# Reading a minibinder interface, side chain by side chain

In a loop of the target sits a tyrosine where an arginine, a histidine and a glutamate of the starting binder converge. The target is a conserved domain protein from Acidithiobacillaceae, and the binder is a 65-residue minibinder that meets it mainly through its second helix.

Target sequence: MSEFMKLYNGMLYGIRDWTRWDTFQKTLVEQADGGWYVYFVGVDFPQAPLDAVTFRKVLGAIDILLHHDHKERYLGIVYVDDFEHPQLVKIYDPNNLGASCGSSGKVVPAGWILSRIPPEPLGEFVVPEGRKRWWREIFQD

Starting binder: QEFGEYTKEERKKIIELVEKIKKLYRKKGKKVPSQDALFDIAERYLHEYGDVESALEKIEEELDQ

Modelled complex:
């Protein structure tokens, strides 16, 4: 099993409220050093880590998206291997959760994976066109 | 435990899966994770698989590896 898959399949801990997300996001911003891969599952498999400026921009866009589409106090859609020294973060799209869709029979992966190590492709998944457009717009500045 | 944004049906699935994960770990002879860890597992697998049976099958597959 690759180093990525060991982290991906390992124990991950949930960020359960916005205050903890705000604190964790600051940790990620402080660690924006050109060494983070960002994988939009089903849309954009990263060939290289993002530079610090672009990584912070993507984090900001994700933060805005989560606040827009997840209005509840309980967060429950962000999971991390380690809060102080993260190597892997799974972020679920609040508008694309398996439990919300009921018994569709389709697997719904995490939306975004932030990783210190090169990720492995997780397969092909259908992603709404609006999310693909949102993603492209982050990089057009 | 705060389930404010989950519907009653979603909360029922999470609780059911937590109990079944505990039983699965015991059946496999593995140390049962803490209650907080069980909830993190249950929520995450339900986000991806949508129902208790599908989530549990995948969890068991991973434990057998």
């Amino acid at each position: 099993m690759s180093e990525f898959m060991k982290l991906y399949n390992g124990m991950l801990y949930g960020i359960r409220d916005w205050t903890r997300w705000d604190t964790f996001q600051k940790t990620l911003v402080e660690q924006a050093d050109g060494g983070w891969y960002v994988y939009f599952v089903g849309v954009d498999f990263p060939q290289a880590p993002l530079d610090a400026v672009t990584f912070r921009k993507v984090l900001g866009a994700i933060d805005i998206l989560l606040h827009h589409d997840h209005k509840e106090r309980y967060l429950g859609i962000v999971y991390v291997d380690d809060f102080e020294h993260p190597q892997l973060v799974k972020i679920y799209d609040p508008n694309n959760l398996g439990a919300s869709c009921g018994s569709s029979g389709k697997v719904v992966p995490a939306g975004w994976i932030l990783s210190r190590i090169p990720p492995e492709p997780l397969g092909e998944f259908v992603v709404p066109e609006g999310r693909k457009r949102w993603w492209r717009e982050i990089f057009q500045d | 435990q705060e389930f404010g944004e989950y519907t009653k049906e979603e909360r029922k699935k999470i609780i059911e899966l937590v109990e079944k994960i505990k039983k699965l770990y015991r059946k496999k002879g593995k140390k049962v994770p803490s209650q907080d860890a069980l909830f993190d597992i249950a929520e995450r697998y339900l986000h991806e698989y949508g129902d208790v049976e599908s989530a549990l099958e995948k969890i068991e597959e991973e434990l057998d590896q």

Every structure and binding verdict here comes from computation, not experiment. Each mutant is built from the running best, initially the starting binder, and compared with it. Replacements are always in the binder.

## 1. His47Trp

His47, in helix 2, lies against that loop tyrosine, target Tyr92, along with Tyr79 and Leu97, and hydrogen-bonds to the target backbone at Gly76 and Gly98. Consider His47Trp, which is predicted to worsen binding greatly. The mutant cannot be placed reliably on the target, perhaps because the double ring is too large for this site.

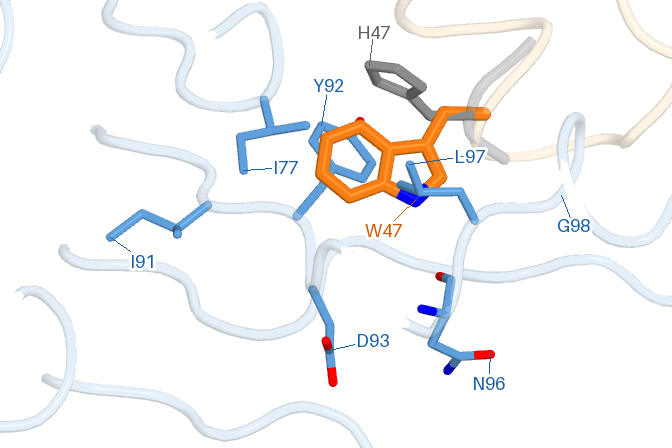
His47Trp overlaid on the earlier pose near target Tyr92 and Leu97, with the old side chain gray, the new one orange and target residues blue. Throughout, dashed lines are the polar contacts of just the one model drawn; the text goes by what most predictions agree on, which may be fewer bonds.

## 2. Phe39Val and Ile41Phe

In helix 2, Phe39 grazes target Arg16, and Ile41 rests on target Met11. It would seem that Phe39Val with Ile41Phe leaves predicted affinity higher, and this mutant becomes the running best.

Val39 still grazes Arg16, while Phe41 covers target Gly10 as well as Met11. Binder Pro33 now reaches Met11 too, and binder Arg44 and Glu48 gain hydrogen bonds to target Tyr8. A flat ring may suit the backbone that a glycine leaves exposed, but this pair alone cannot assign the credit.

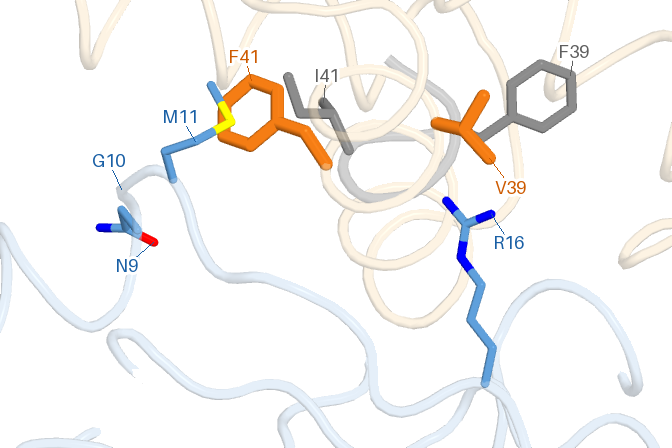
Ile41Phe and Phe39Val with target Gly10, Met11 and Arg16.

## 3. Tyr6Phe

Tyr6, in the binder's opening loop, leans on target Tyr74. The computed annotation for Tyr6Phe is strongly affinity-reducing, and no dependable complex emerges. Only a hydroxyl is removed, and the packing contact does not explain why it matters so much.

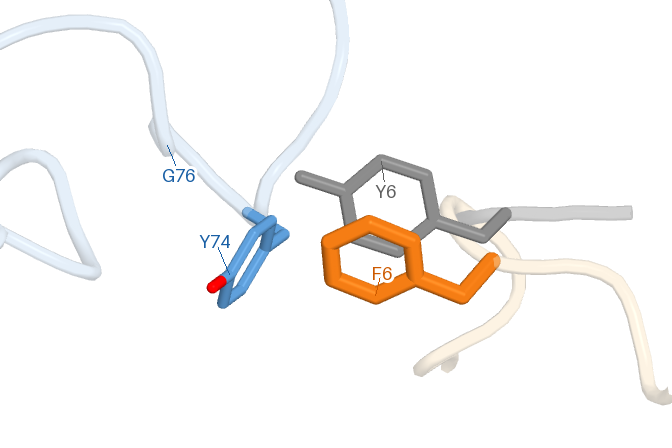
Tyr6Phe with target Tyr74 and Gly76.

## 4. Asp40Glu

Asp40, in helix 2, sits against target Tyr13 and Gly14, hydrogen-bonds to the Gly14 backbone and forms a salt bridge with target Arg16. Following Asp40Glu, predicted affinity falls sharply relative to the running best. The binder's placement becomes uncertain. Since the charge is preserved, the extra methylene probably carries the carboxylate out of register with its partners.

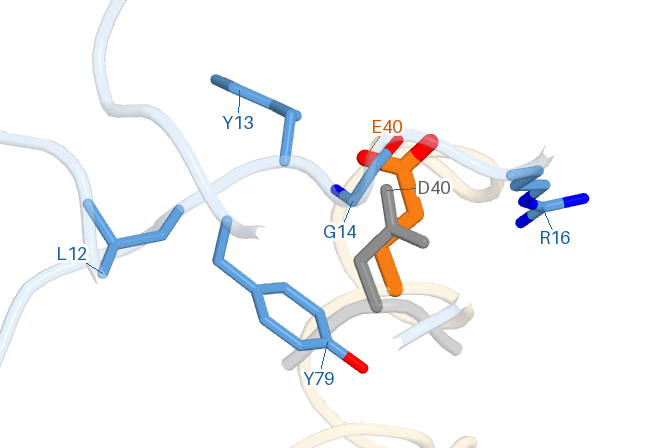
Asp40Glu with target Tyr13, Gly14 and Arg16.

## 5. Ser54Phe

Ser54, in helix 3, has no consistent contact with the target. With Ser54Phe, the binder is predicted to grip much better, and the replacement is carried forward.

The ring settles on target Gly105 and Val107, and binder Glu48 gains packing against target Tyr8. A large hydrophobic side chain probably buries loop surface that serine is too short to reach.

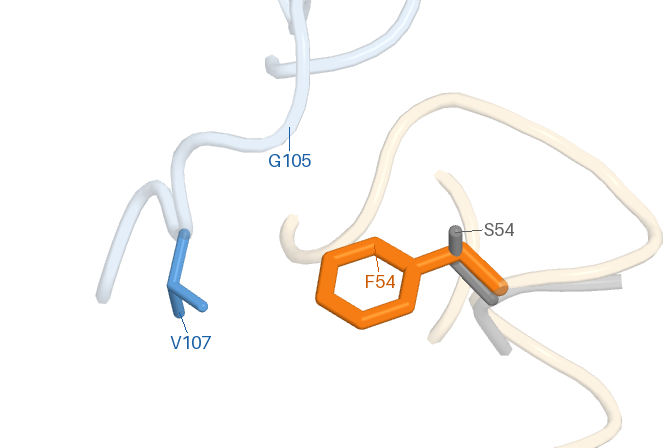
Ser54Phe with target Gly105 and Val107.

## 6. Val39Phe

Val39 only brushes target Arg16. Consider Val39Phe, which restores the starting residue and is expected to improve binding. This mutant becomes the running best.

Phe39 lightly touches target Arg16 and Tyr74, too faintly to explain the gain well. The result does suggest that Ile41Phe supplies the benefit in mutant 2, despite the accompanying valine.

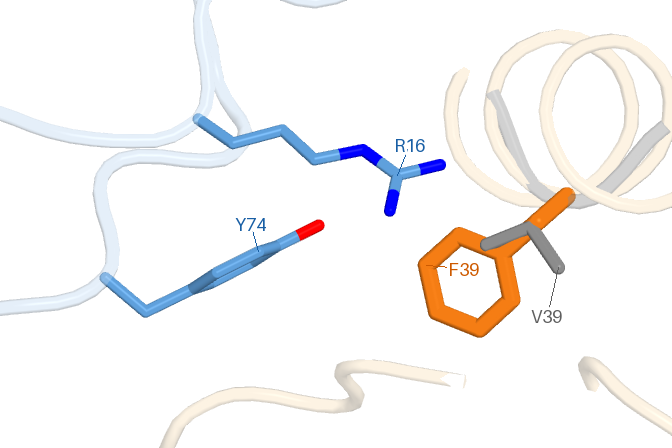
Val39Phe with target Arg16 and Tyr74.

## 7. Phe54Thr and Glu62Ala

In helix 3, Phe54 covers target Gly105 and Val107, and Glu62 rests against target Asn9. It would seem that Phe54Thr with Glu62Ala leaves modelled affinity lower.

Thr54 makes no lasting contact, Ala62 hardly reaches Asn9, and binder Glu48 loses its packing on target Tyr8. Given mutant 5, the missing ring is a likely cause, although Ala62 may contribute.

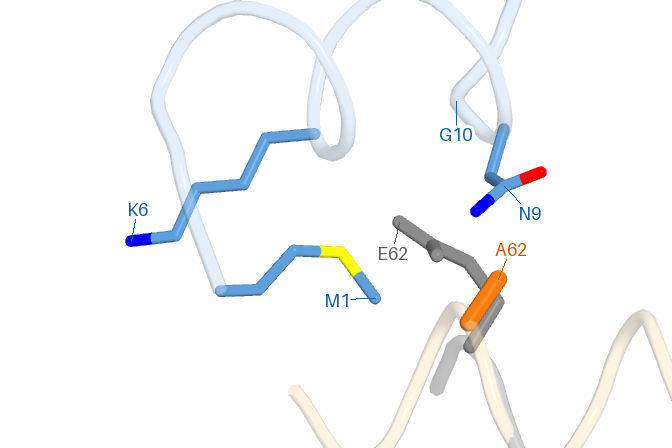
Glu62Ala with target Met1, Lys6 and Asn9.

## 8. Tyr45Leu

Tyr45, in helix 2, lies against target Asn9 and hydrogen-bonds to its backbone. The predicted annotation for Tyr45Leu is affinity-reducing.

Leu45 finds no stable partner, binder Glu48 lets go of target Tyr8, and binder Gln65 leaves target Met1. Leucine, being neither aromatic nor polar, may fit this part of the site poorly.

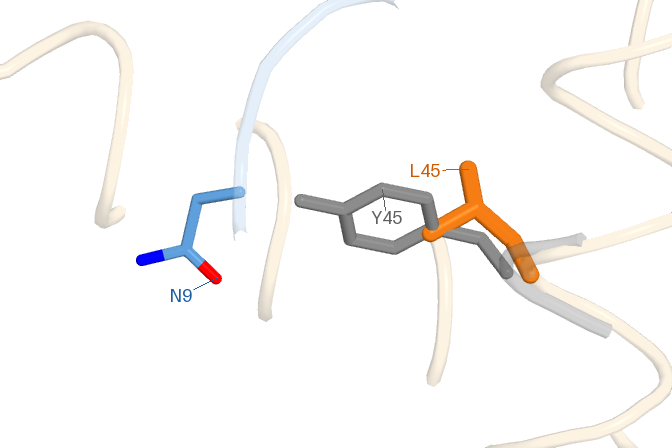
Tyr45Leu with target Asn9.

## 9. Glu48Phe

Glu48, late in helix 2, hydrogen-bonds to target Tyr8 and Tyr92 and forms a salt bridge with target Lys90. It also nestles against both tyrosines and target Val108 and Pro109, pairing its backbone with that of Val108. Following Glu48Phe, computed affinity drops far below that of the running best. No convincing bound arrangement is found, plausibly because a bulky, neutral ring cannot satisfy the carboxylate's partners.

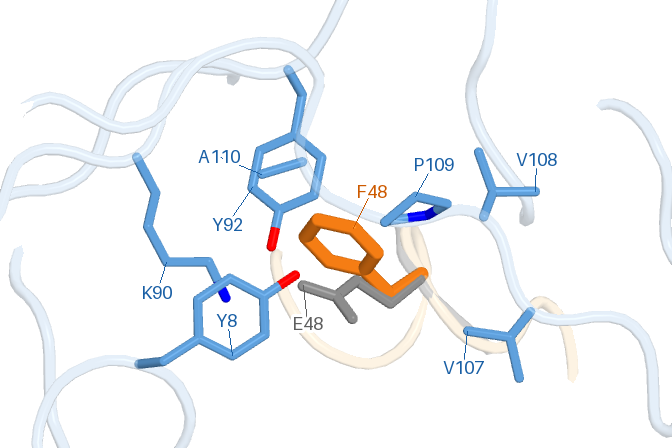
Glu48Phe overlaid on the earlier pose near target Tyr8, Lys90 and Tyr92.

## 10. Asp40Asn and Glu43Gln

Asp40 pairs with target Arg16. One helical turn along, Glu43 hydrogen-bonds to target Tyr74 and Tyr79 and lies against them and Gly76. With Asp40Asn and Glu43Gln, the binder is predicted to grip far worse.

Its position on the target is unresolved. Amides keep roughly the shape of these acids but lose the charge, so charge probably matters at one or both positions.

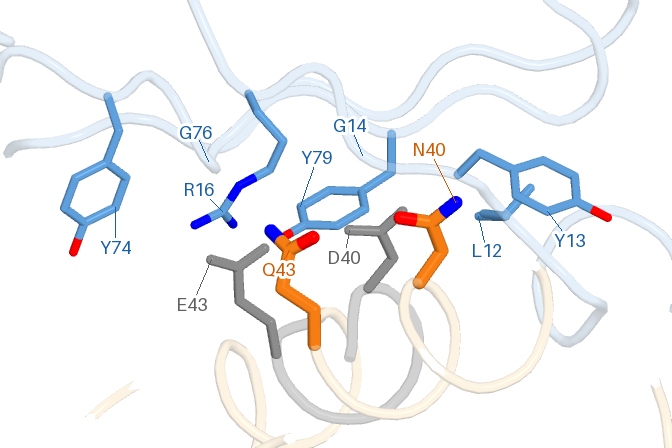
Asp40Asn and Glu43Gln with target Arg16, Tyr74 and Tyr79.

## 11. Glu48Pro

Glu48 engages target Tyr8, Lys90 and Tyr92 through its side chain and target Val108 through its backbone. Consider Glu48Pro, which is predicted to weaken binding severely. No trustworthy complex results. Proline removes the carboxylate and, lacking a backbone NH, may also distort the helix.

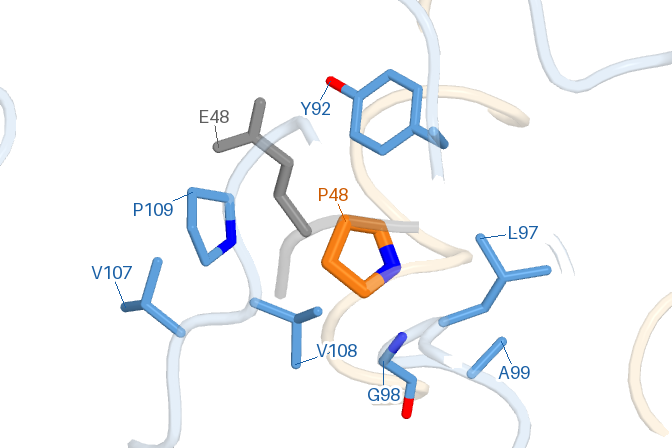
Glu48Pro overlaid on the earlier pose near target Tyr92, Val108 and Pro109.

## 12. Phe39Ile

Phe39 skims target Arg16 and Tyr74. It would seem that Phe39Ile leaves predicted affinity lower. Ile39 keeps only the faint Arg16 contact. Both isoleucine and valine branch at the beta carbon, which helices tend to disfavor, so phenylalanine may help through helix stability as well as reach.

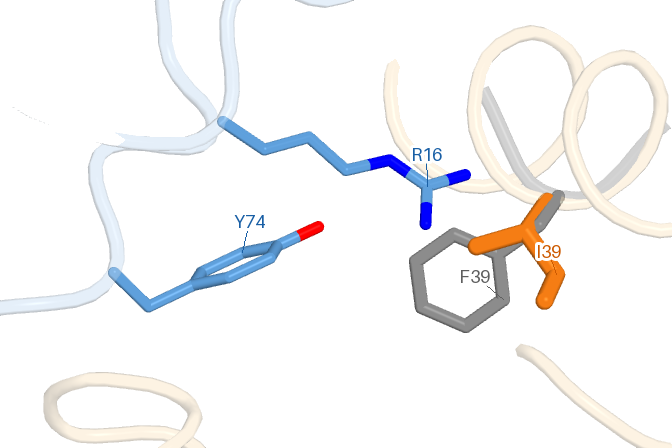
Phe39Ile with target Arg16 and Tyr74.

## 13. Tyr45His and Leu46Met

Tyr45 holds target Asn9, while its neighbor Leu46 shares a backbone hydrogen bond with target Ala99. The computed annotation for Tyr45His with Leu46Met is roughly affinity-neutral, and the running best stays.

His45 has no persistent contact, and Met46 brushes target Gly98 and Ala99. Binder Glu48 loses target Tyr8, while binder Ala37 gains target Met11. The Asn9 and Tyr8 contacts also vanish with Tyr45Leu, so their loss alone cannot explain that mutant's decline. Histidine's polar ring or the methionine may compensate here.

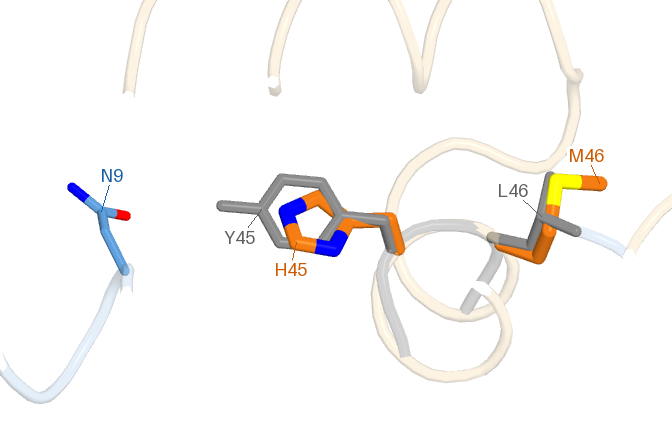
Leu46Met and Tyr45His with target Asn9.

## 14. Asp51Leu

Asp51, in the loop between helices 2 and 3, just reaches target Ser104. Following Asp51Leu, predicted affinity is about maintained, and the replacement is not kept. Leu51 rests on target Ser103, a small polar residue that probably offers little hydrophobic surface to bury.

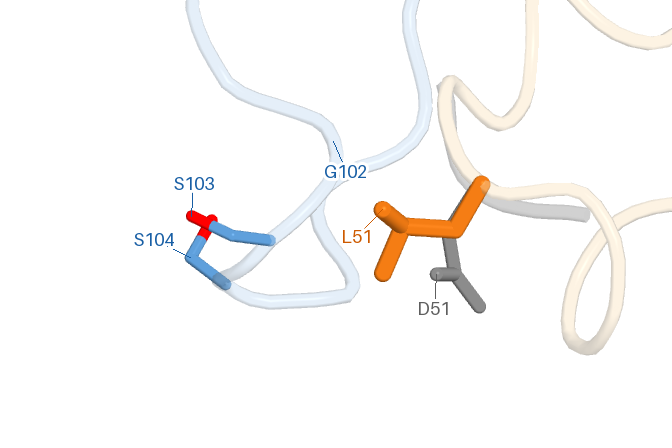
Asp51Leu with target Gly102, Ser103 and Ser104.

## 15. His47Phe

In the running best, His47 hydrogen-bonds to target Tyr79 and to the backbone of target Gly76 and Gly98, while packing among Tyr79, Tyr92 and Leu97. With His47Phe, the binder is expected to grip worse.

Phe47 keeps the packing and adds target Ile77, but loses those hydrogen bonds. Backbone bonds form to target Ser100 and Gly102, while binder Glu43 leaves target Gly76 and binder Phe54 trades target Val107 for Gly102. The new contacts apparently fail to repay the lost polar ones.

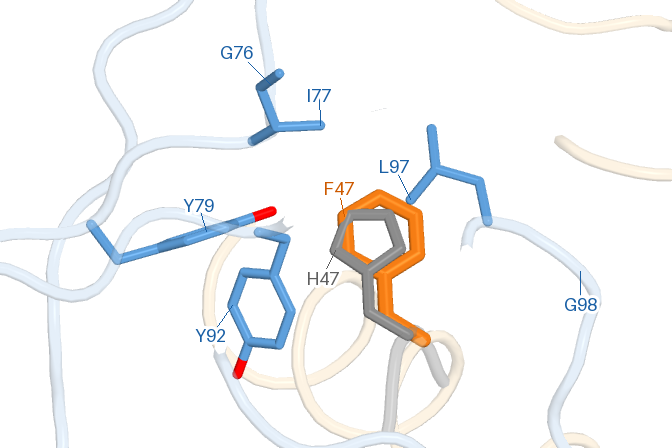
His47Phe with target Gly76, Ile77, Tyr79 and Tyr92.

## 16. His47Lys

His47 combines packing among the target's tyrosines with a hydrogen bond to the target Gly76 backbone. Consider His47Lys, which is predicted to leave binding about the same. The running best keeps histidine.

Lys47 preserves the Gly76 bond and lies along target Tyr79, Tyr92 and Leu97, although the Tyr79 and Gly98 hydrogen bonds and some packing elsewhere lapse. The site seems to favor a hydrogen-bond donor that fits: phenylalanine's ring has no donor, and tryptophan has one on a much bulkier frame.

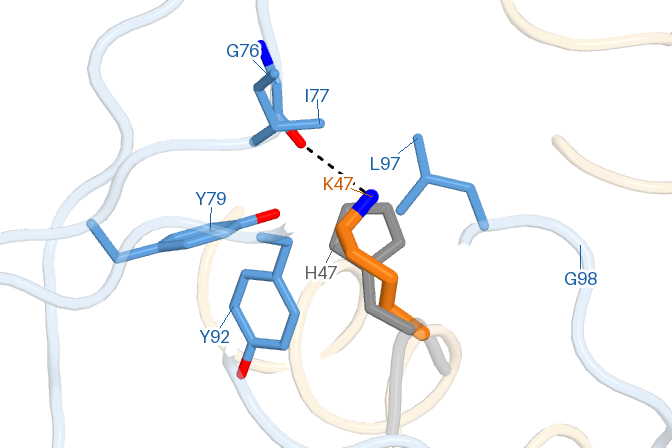
His47Lys with target Gly76, Tyr79, Tyr92 and Leu97.

## 17. Phe41Leu and Glu43Leu

Phe41 covers target Gly10 and Met11, and Glu43 bridges target Tyr74 and Tyr79. It would seem that Phe41Leu with Glu43Leu leaves computed affinity much lower.

Leu41 scarcely meets its former partners, Leu43 retains only packing on Tyr74, and binder His47 loses its hydrogen bond to target Tyr79. Packing and polar contacts erode together, so neither replacement can be blamed alone.

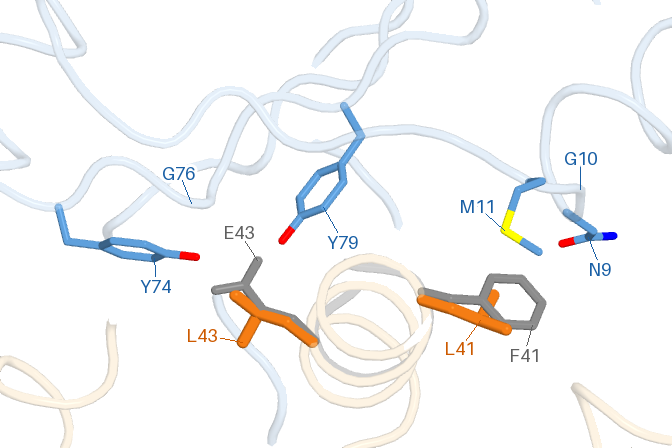
Glu43Leu and Phe41Leu with target Gly10, Met11, Tyr74 and Tyr79.

## 18. Glu48Val

Glu48 links target Tyr8, Lys90 and Tyr92. The predicted annotation for Glu48Val is strongly affinity-reducing, and the binder has no well-defined placement. Small valine fares as poorly as large phenylalanine and rigid proline, which points to the missing carboxylate as the shared cause.

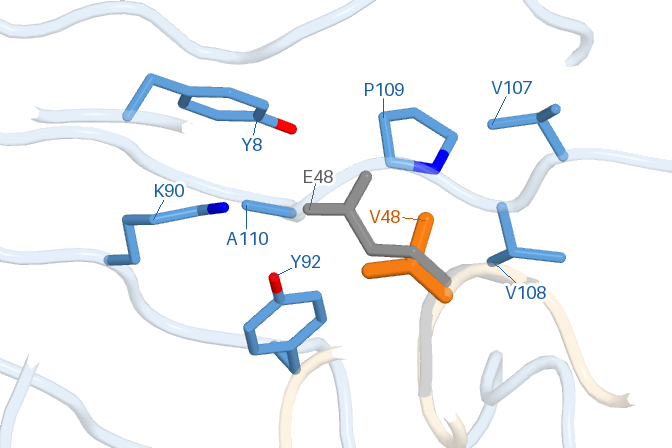
Glu48Val overlaid on the earlier pose near target Tyr8, Lys90 and Tyr92.

## 19. Asp40Ser and Glu62Phe

Asp40 engages target Tyr13, Gly14 and Arg16, and Glu62 touches target Asn9. Following Asp40Ser and Glu62Phe, modelled affinity decreases steeply against the running best.

Ser40 keeps only Tyr13, while Phe62 spreads over target Met1, Asn9 and Gly10. Target Arg16 now engages binder Phe39 and Glu43 and loses its hydrogen bond to the binder's Asp36 backbone. Some packing on target Gly76 and Leu97 also goes. Loss of the aspartate is the likelier cause, given the other mutants at position 40, but it is not isolated here.

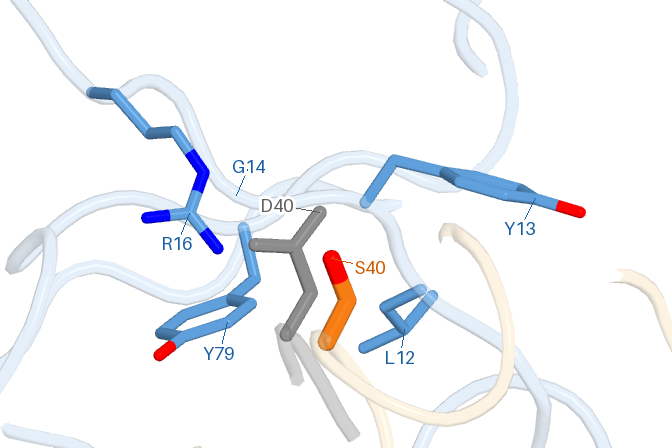
Asp40Ser with target Tyr13, Gly14 and Arg16.

## What this target wants from a binder

The overall best is mutant 6, which differs from the start by Ile41Phe and Ser54Phe and is predicted to bind far better.

Its sequence: QEFGEYTKEERKKIIELVEKIKKLYRKKGKKVPSQDALFDFAERYLHEYGDVEFALEKIEEELDQ

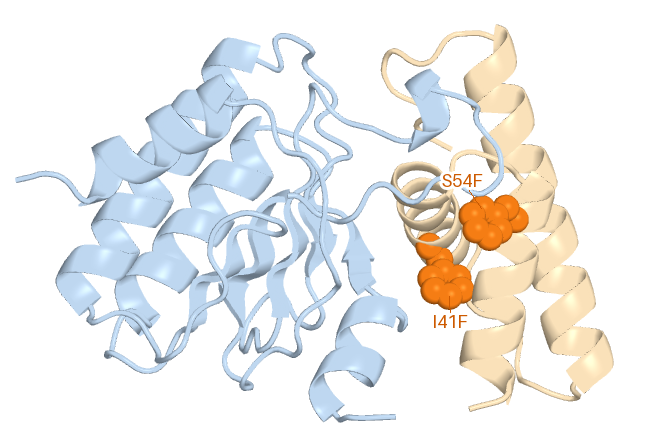
The whole final complex, with the target pale blue, the binder pale orange and the Ile41Phe and Ser54Phe side chains as orange spheres.

The predictions favor a closely fitted polar face on binder helix 2. It needs aspartate at 40 for target Gly14 and Arg16, glutamate at 48 for target Tyr8, Lys90 and Tyr92, and a donor such as histidine or lysine at 47 for the target Gly76 backbone. Glutamate at 43 probably helps too, although it is never replaced alone.

Around this face, the predictions favor aromatic rings: phenylalanine at 54 against target Gly105 and Val107, at 39, and by inference at 41 against target Gly10 and Met11. Tyrosine is favored at 6 and, less decisively, at 45, while position 51 accepts either aspartate or leucine.

The changes to avoid, on these predictions, are lengthening Asp40, stripping the charge from the central acids, putting phenylalanine or tryptophan at 47, placing valine or isoleucine at 39, trading the contacting rings for small non-aromatic side chains, and removing the hydroxyl of binder Tyr6.